Q: The target is a STAS domain-containing protein from Pseudomonadota, possibly a single domain of it. The binder is an antibody Fv, numbered sequentially along each chain.

Target: MSQDAPRSWRPTTQLTFETAGEMRDAARRAVAEGARRIDLSEVPQADSAGLALLLDVCREAKRQKQSIDIVGLPDGLTSLADLYGVSDLLPLADSASA

Starting binder: VH: QVQLQESGAEVMKPGASVKISCKATGYNFIRSYLEWVKQRPGHGLEWIGEISTRYGVAYYNEKFKGKATFTADTSSNTAYMQLSSLTSEDSAVYYCARSAADVFYWGQGTTLTVSS VL: DIELTQSPATLSVTPGDSVSLSCRASQSVVGDLHWYQQKSHESPRLLIKYASQSLSGIPSRFSGSGSGTDFTLSINSVETEDFGMYFCQQSYRRPLTFGGGTKLEIK

Here is the predicted structure of the unmutated complex.
Amino acid sequence: MSQDAPRSWRPTTQLTFETAGEMRDAARRAVAEGARRIDLSEVPQADSAGLALLLDVCREAKRQKQSIDIVGLPDGLTSLADLYGVSDLLPLADSASA
Amino acid sequence: QVQLQESGAEVMKPGASVKISCKATGYNFIRSYLEWVKQRPGHGLEWIGEISTRYGVAYYNEKFKGKATFTADTSSNTAYMQLSSLTSEDSAVYYCARSAADVFYWGQGTTLTVSS
Amino acid sequence: DIELTQSPATLSVTPGDSVSLSCRASQSVVGDLHWYQQKSHESPRLLIKYASQSLSGIPSRFSGSGSGTDFTLSINSVETEDFGMYFCQQSYRRPLTFGGGTKLEIK
Repeated sequence: MSQDAPRSWRPTTQLTFETAGEMRDAARRAVAEGARRIDLSEVPQADSAGLALLLDVCREAKRQKQSIDIVGLPDGLTSLADLYGVSDLLPLADSASA
Repeated sequence: QVQLQESGAEVMKPGASVKISCKATGYNFIRSYLEWVKQRPGHGLEWIGEISTRYGVAYYNEKFKGKATFTADTSSNTAYMQLSSLTSEDSAVYYCARSAADVFYWGQGTTLTVSS
Repeated sequence: DIELTQSPATLSVTPGDSVSLSCRASQSVVGDLHWYQQKSHESPRLLIKYASQSLSGIPSRFSGSGSGTDFTLSINSVETEDFGMYFCQQSYRRPLTFGGGTKLEIK
């Protein structure tokens, strides 16, 4: 495993149909390089293409037996995951609380 | 309320091994990493490593590879750190900590004394 | 490894003084820098997360600033309960590292 990669992948751009290809490639690279967390707290917009991206990245990580979690999932994606019955496929982790 | 309860203080001889436990309550055990940190008297804090409790996958600071071994038991919500081949350099307070999105919430610490 | 250098090593102050503690990283940690307080014989307590984010239950006299390599913890009007050790910690890259600490003590 790489020890030099940032510990979290923290995109700041949208996860939408328009960006999904580039964002998927970036997310997969970050996971392959040792990131252990996908932090979506600064993502301004997300749609069903963004949800598909996350499911793909998580499925590939599971296939490679790599540890990954997701924090900061936008409420819109939470609702879509519930609607599509795929919430259990997302490895959600707790956020910091005081 | 979140709590991490570590096992009690230990006095050990050089060459022995010790296993420190960290029992978690008040949160979903698999949703946070557990971290292990060493603090020697008069010294700062050293990160030993972390374990993904969801997958049982451990990551070690290079300085502690071969010294520390992490395990986690999801049936008892307890993480463990084993320290092997003890020397006086291993005398320290050892903390477990819950890592919630990069920040640590600490247990009470376990004092280990290694002496002849 | 990302080295965190805290200065000064010791601050001797009178209650009511305002102080600033410095933490400098050997390379950018972006905003992944956190501040902990540790009183004698106690576990560290989280004061400030992500450089500047406040926490419920932490007195408002504690604030943080900075990004990249230079970070500051400010304590406005120090109280007697504030004496102890203060550590910065980066979570940007493995291995996670801590600064050497600043001791805040009564003058």

Where does the antibody sit?

A: It spans the target's N-terminal stretch, including Arg7 and Arg10, the neighbouring Arg36, Arg37 and Ser67, and the tail from Pro91 onward. All structures and outcomes here come from computational prediction, not measurement.

Q: What does heavy-chain Glu50Ser + Tyr55Arg do? In CDR-H2, Glu50 forms a salt bridge with target Arg7, and Tyr55 rests against target Ser67.

A: It is predicted to destabilize the complex severely. No reliable pose emerges, so the new contacts are unknown. Removing an acid and adding a base probably suits this arginine-rich surface poorly.

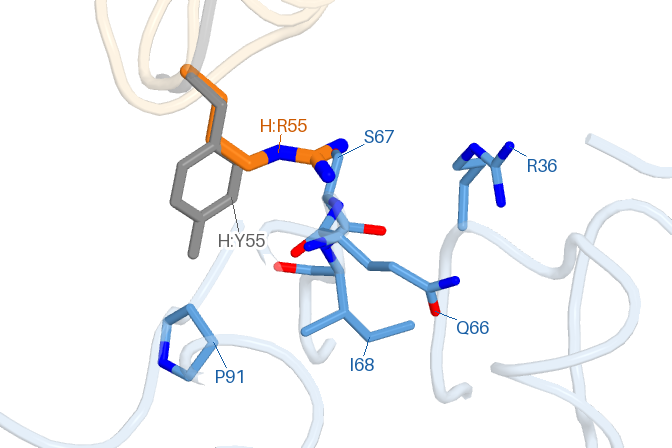
Heavy-chain Tyr55Arg laid onto the earlier pose near target Arg36, Ser67 and Pro91, with the old side chain gray, the new one orange and target residues blue. Each close-up shows one of several predicted models, with close polar atoms joined by dashes; the text follows the consensus of the predictions, so the two can differ.

Q: How about heavy-chain Glu50Thr + light-chain Leu55Ser? Glu50 pairs with target Arg7, while Leu55 in CDR-L2 only grazes target Ala98.

A: This mutant is predicted to be very harmful. Thr50 merely brushes target Arg36, and Ser55 has no lasting contact. The lost salt bridge is the likelier cause, though the edits are not separated.

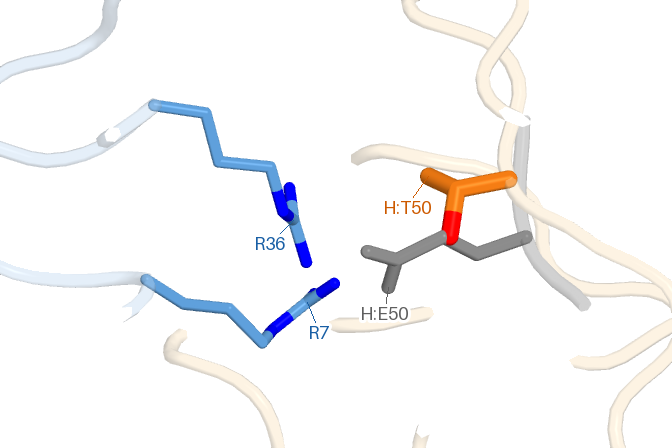
Heavy-chain Glu50Thr with target Arg7 and Arg36.

Q: And light-chain Val30Asn, at a CDR-L1 position with no regular target contact?

A: It is predicted to stabilize the complex and becomes the running best. Asn30 makes no regular contact either. Heavy-chain Tyr55 newly meets target Lys62, but the contacts do not really explain the gain.

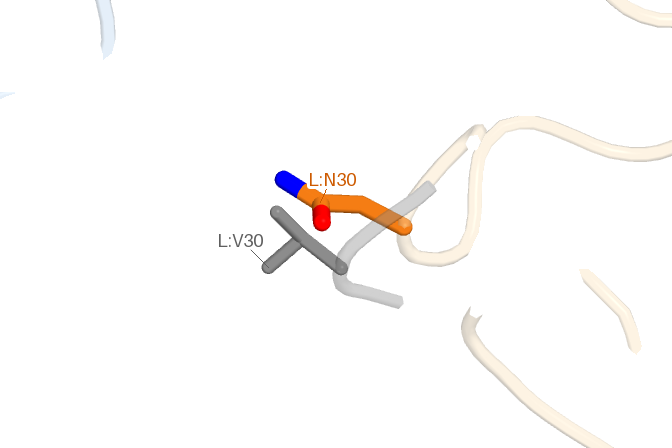
Light-chain Val30Asn, with no target residue close enough to draw.

Q: What of heavy-chain Ser99Trp + light-chain Leu96Glu? In the running best, Ser99 in CDR-H3 hydrogen-bonds to target Arg36, and Leu96 in CDR-L3 lies against target Arg7.

A: The pair is predicted to be strongly destabilizing. Trp99 presses on target Arg36 and Asp69, and Glu96 bridges to Arg7, but the pose moves and heavy-chain Arg31 loses contacts with the target's tail. The bulky indole may displace the antibody, or the carboxylate may be awkward to bury.

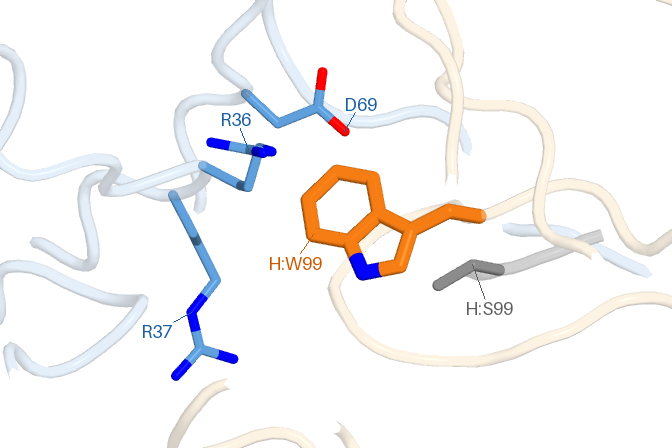
Heavy-chain Ser99Trp with target Arg36, Arg37 and Asp69.

Q: What happens with heavy-chain Ala101Leu? This CDR-H3 alanine touches target Ser95 and shares a backbone hydrogen bond with target Asp94.

A: It is predicted to be harmful. Leu101 only skims target Arg37, Val71, Ala93 and Asp94, and both it and heavy-chain Arg31 lack the former backbone bonds to Asp94. In this setting, leucine seems to disturb the tail without finding a snug seat.

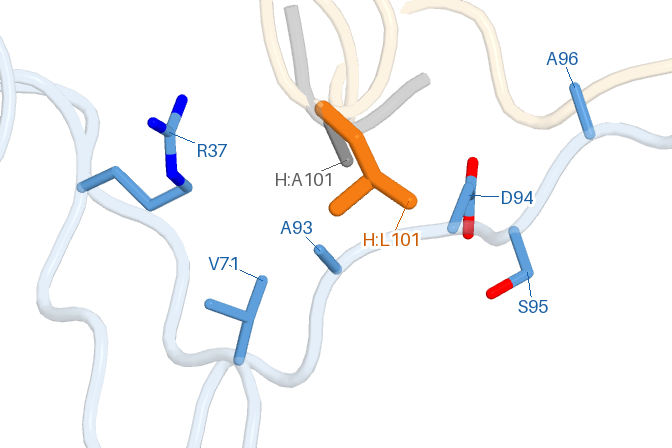
Heavy-chain Ala101Leu with target Arg37, Val71 and Ala93 through Ala96.

Q: How does heavy-chain Arg98Tyr + light-chain Arg93Tyr fare? Arg98 bridges to target Asp94. Arg93 lies along target Asp4, Ala5 and Pro6, hydrogen-bonding to the Asp4 backbone.

A: It is predicted to destabilize the complex greatly. Tyr98 has no consistent contact, Tyr93 keeps only Ala5 and Pro6, and heavy-chain Arg31 loses bonds to Asp94. Both arginines face acidic spots, which neutral rings probably serve less well.

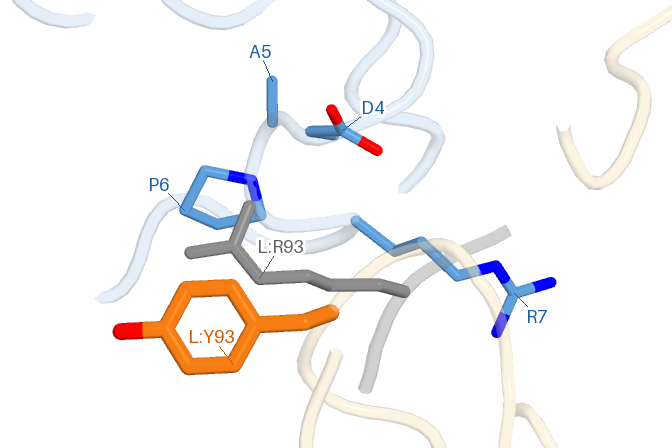
Light-chain Arg93Tyr with target Asp4 through Arg7.

Q: Consider heavy-chain Arg54Tyr + light-chain Tyr92Ser. Arg54 touches target Pro91 and hydrogen-bonds to the target Leu92 backbone. Tyr92 covers target Pro6 and bonds backbone to backbone with Arg7.

A: The mutant is predicted to be very harmful. Tyr54 falls out of contact, Ser92 keeps only the backbone bond, and the pose shifts. Loosening both ends of the target together may account for it.

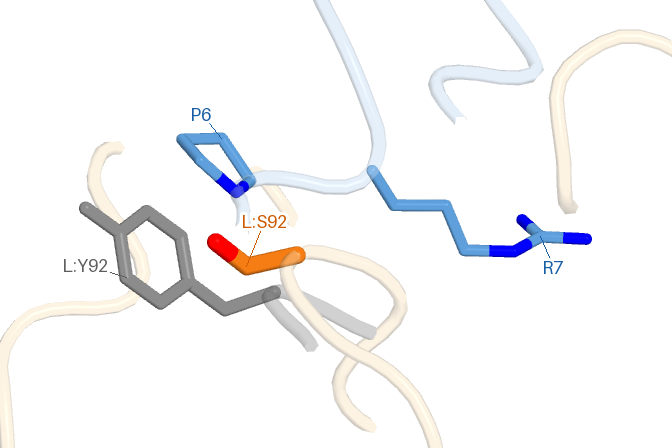
Light-chain Tyr92Ser with target Pro6 and Arg7.

Q: What about heavy-chain Phe104Tyr + light-chain Arg94Asp? Phe104 in CDR-H3 has no persistent contact. Arg94 in CDR-L3 hydrogen-bonds to the target Gly34 backbone and lies against target Arg7, a like charge.

A: Together they are predicted to be helpful, and both enter the running best. Asp94 of the light chain bridges to target Arg7 and Arg36, while Tyr104 remains out of contact. Turning repulsion into attraction is the plausible reason, although neither edit is tested alone.

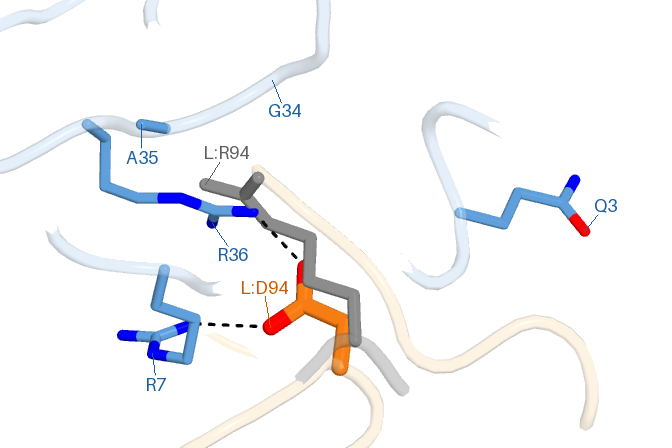
Light-chain Arg94Asp with target Arg7, Gly34 and Arg36.

Q: And heavy-chain Tyr55Phe + Ala101Tyr? These positions touch target Ser67 and Ser95, respectively.

A: They are predicted to be harmless, with no real gain, so the running best stands. Phe55 keeps Ser67 and adds target Pro91. Tyr101 hydrogen-bonds to target Arg10 and Asp39 and leans on Arg37, while light-chain Lys49 loses target Ala96. Gains and costs may cancel.

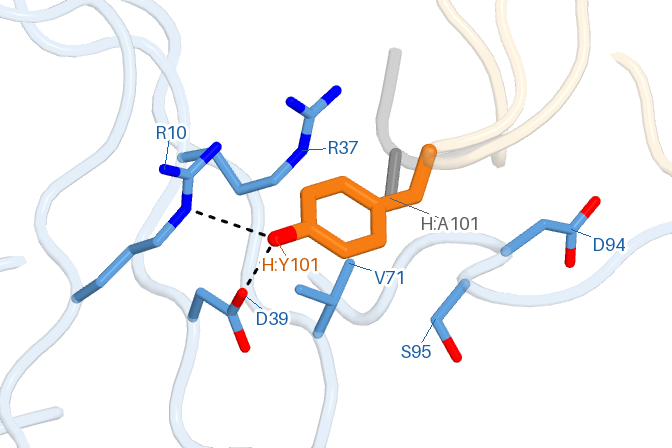
Heavy-chain Ala101Tyr with target Arg10, Arg37, Asp39 and Ser95.

Q: What comes of heavy-chain Ala101Leu + Asp102Glu? Ala101 touches target Ser95, and Asp102 bridges to target Arg7 and Arg37.

A: This combination is predicted to stabilize the complex and becomes the running best. Leu101 settles against target Arg37, Asp39 and Val71. Glu102 trades the salt bridges for a hydrogen bond to the target Ala96 backbone. Leucine alone was unfavourable earlier, so its fit apparently depends on Glu102, the edits adopted since, or both.

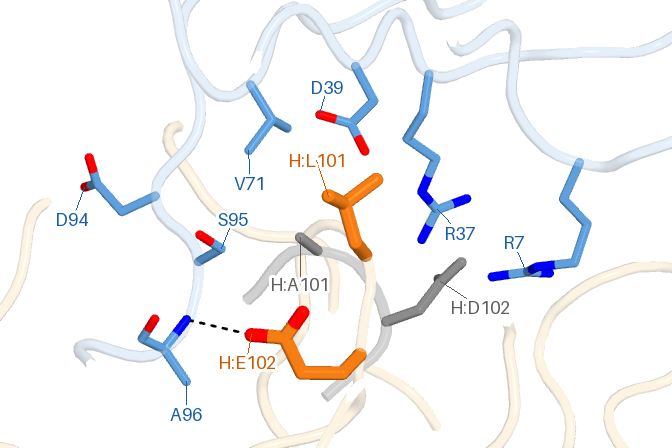
Heavy-chain Ala101Leu + Asp102Glu with target Arg7, Arg37, Asp39, Val71 and Ala96.

Q: What does heavy-chain Glu50Met do? Glu50 now bridges to target Arg7, Arg36 and Arg37.

A: It is predicted to destabilize the complex sharply. Met50 simply rests on Arg36, and heavy-chain Glu35 loses its bridge to Arg37. Methionine has similar length but no charge. This lone edit, consistent with the serine and threonine mutants, suggests that the arginine cluster needs an acid here.

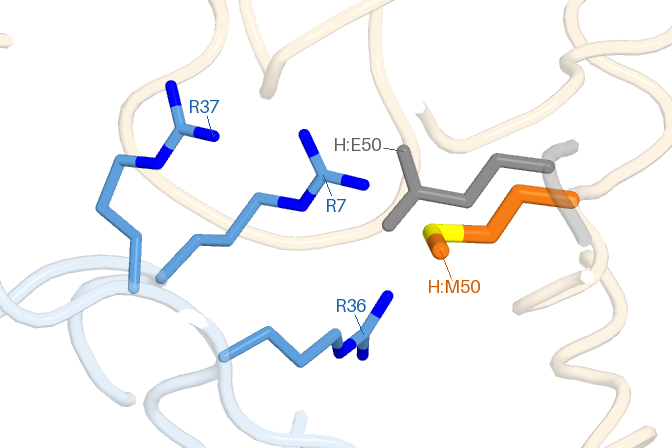
Heavy-chain Glu50Met with target Arg7, Arg36 and Arg37.

Q: How about heavy-chain Glu102Lys + light-chain Tyr92Asn? Glu102 bonds to the target Ala96 backbone, and Tyr92 contacts target Pro6 and the Arg7 backbone.

A: The pair is predicted to be highly harmful. Lys102 touches Ala96 without the hydrogen bond, and Asn92 keeps the backbone bond but loses Pro6, as serine did. A positive charge near the target's arginines and the missing ring could each contribute.

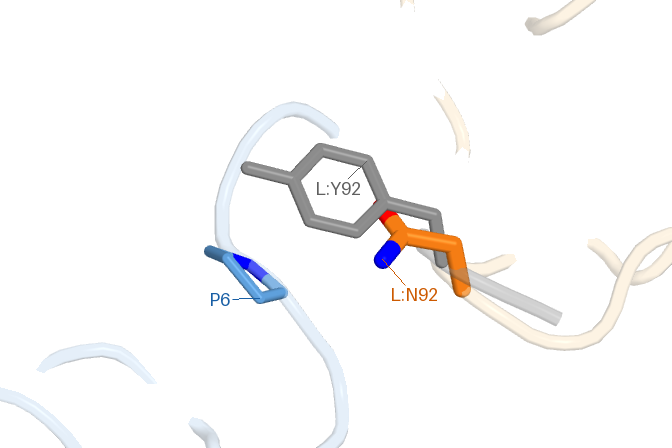
Light-chain Tyr92Asn with target Pro6.

Q: What of heavy-chain Glu35Asp + light-chain Leu96Val? Glu35 in CDR-H1 pairs with target Arg37, and Leu96 lies against target Arg7.

A: Shortening both is predicted to destabilize the complex. Asp35 makes no dependable contact, while Val96 still touches Arg7. Aspartate probably cannot reach far enough, though valine may also fill its space less well.

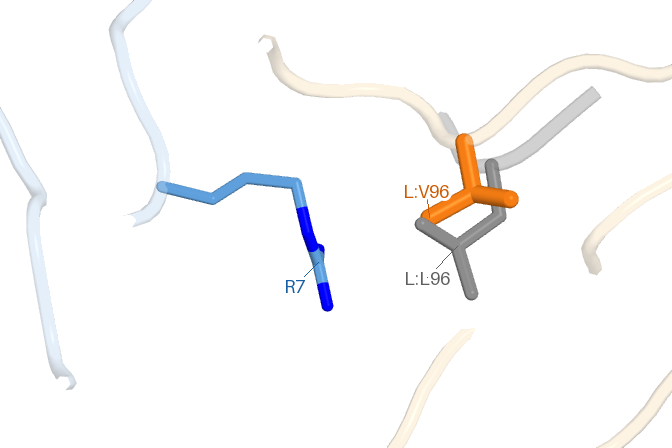
Light-chain Leu96Val with target Arg7.

Q: And heavy-chain Leu101Ser + light-chain Leu55Val? Leu101 sits on target Arg37, Asp39 and Val71, and Leu55 now touches target Ala96.

A: This mutant is predicted to be harmful. Ser101 returns to the target Asp94 backbone and Ser95, much as alanine did, and Val55 loses contact. Reduced nonpolar packing at either position could be responsible.

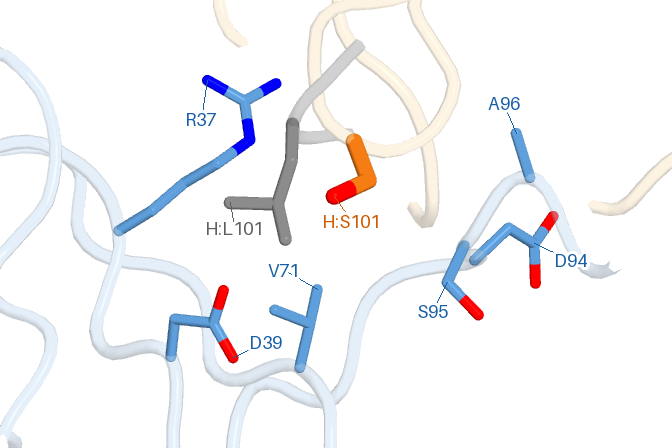
Heavy-chain Leu101Ser with target Arg37, Asp39, Val71, Asp94 and Ser95.

Q: What happens with heavy-chain Tyr104Phe + light-chain Leu96Val? In the running best, Tyr104 lies along target Asp94, Ser95 and Ala96 and hydrogen-bonds to the target Asp94 backbone. Leu96 touches target Arg7.

A: It is predicted to destabilize the complex. The pose shifts and Phe104 leaves the target, while Val96 keeps Arg7. The tyrosine hydroxyl may tether the tail, but valine appears in two unfavourable mutants and could share the blame.

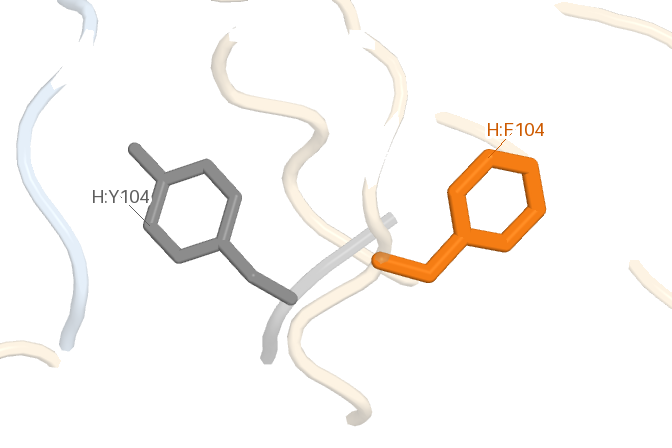
Heavy-chain Tyr104Phe, with the old binder laid onto the new pose and no target residue close enough to draw.

Q: Which design is best overall?

A: The one carrying heavy-chain Ala101Leu + Asp102Glu + Phe104Tyr and light-chain Val30Asn + Arg94Asp. It is predicted to form a far more stable complex than the start, with a confidently modelled interface.

Its sequence: VH: QVQLQESGAEVMKPGASVKISCKATGYNFIRSYLEWVKQRPGHGLEWIGEISTRYGVAYYNEKFKGKATFTADTSSNTAYMQLSSLTSEDSAVYYCARSALEVYYWGQGTTLTVSS VL: DIELTQSPATLSVTPGDSVSLSCRASQSVNGDLHWYQQKSHESPRLLIKYASQSLSGIPSRFSGSGSGTDFTLSINSVETEDFGMYFCQQSYRDPLTFGGGTKLEIK

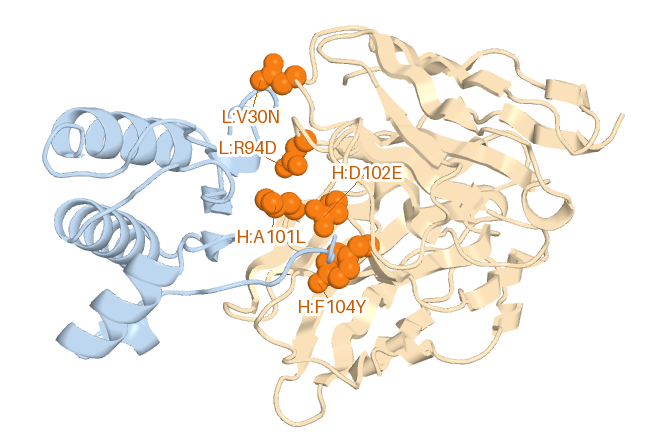
The whole final complex, with the target pale blue, the binder pale orange and side chains that differ from the start as orange spheres.

Q: What does this target want from a binder?

A: The predictions favor acids facing target Arg7, Arg36 and Arg37: most clearly heavy-chain Glu50, supported by heavy-chain Glu35 and light-chain Asp94. They favor arginines toward the target's two ends, with heavy-chain Arg54 and Arg98 at the tail and light-chain Arg93 beside target Asp4. Heavy-chain Arg31 also holds the tail, though it is never edited.

Packing appears to call for a ring at light-chain 92 over target Pro6, leucine at light-chain 96 against target Arg7, and heavy-chain Leu101 against target Val71, accompanied by Glu102 and Tyr104 bonding to the tail's backbone. Most of these preferences rest on paired edits, so they remain tentative.

The predictions argue against removing acids from the arginine cluster, placing positive charges beside it, shortening side chains that already reach their partners, and adding bulk or salt bridges at the expense of the grip on the tail.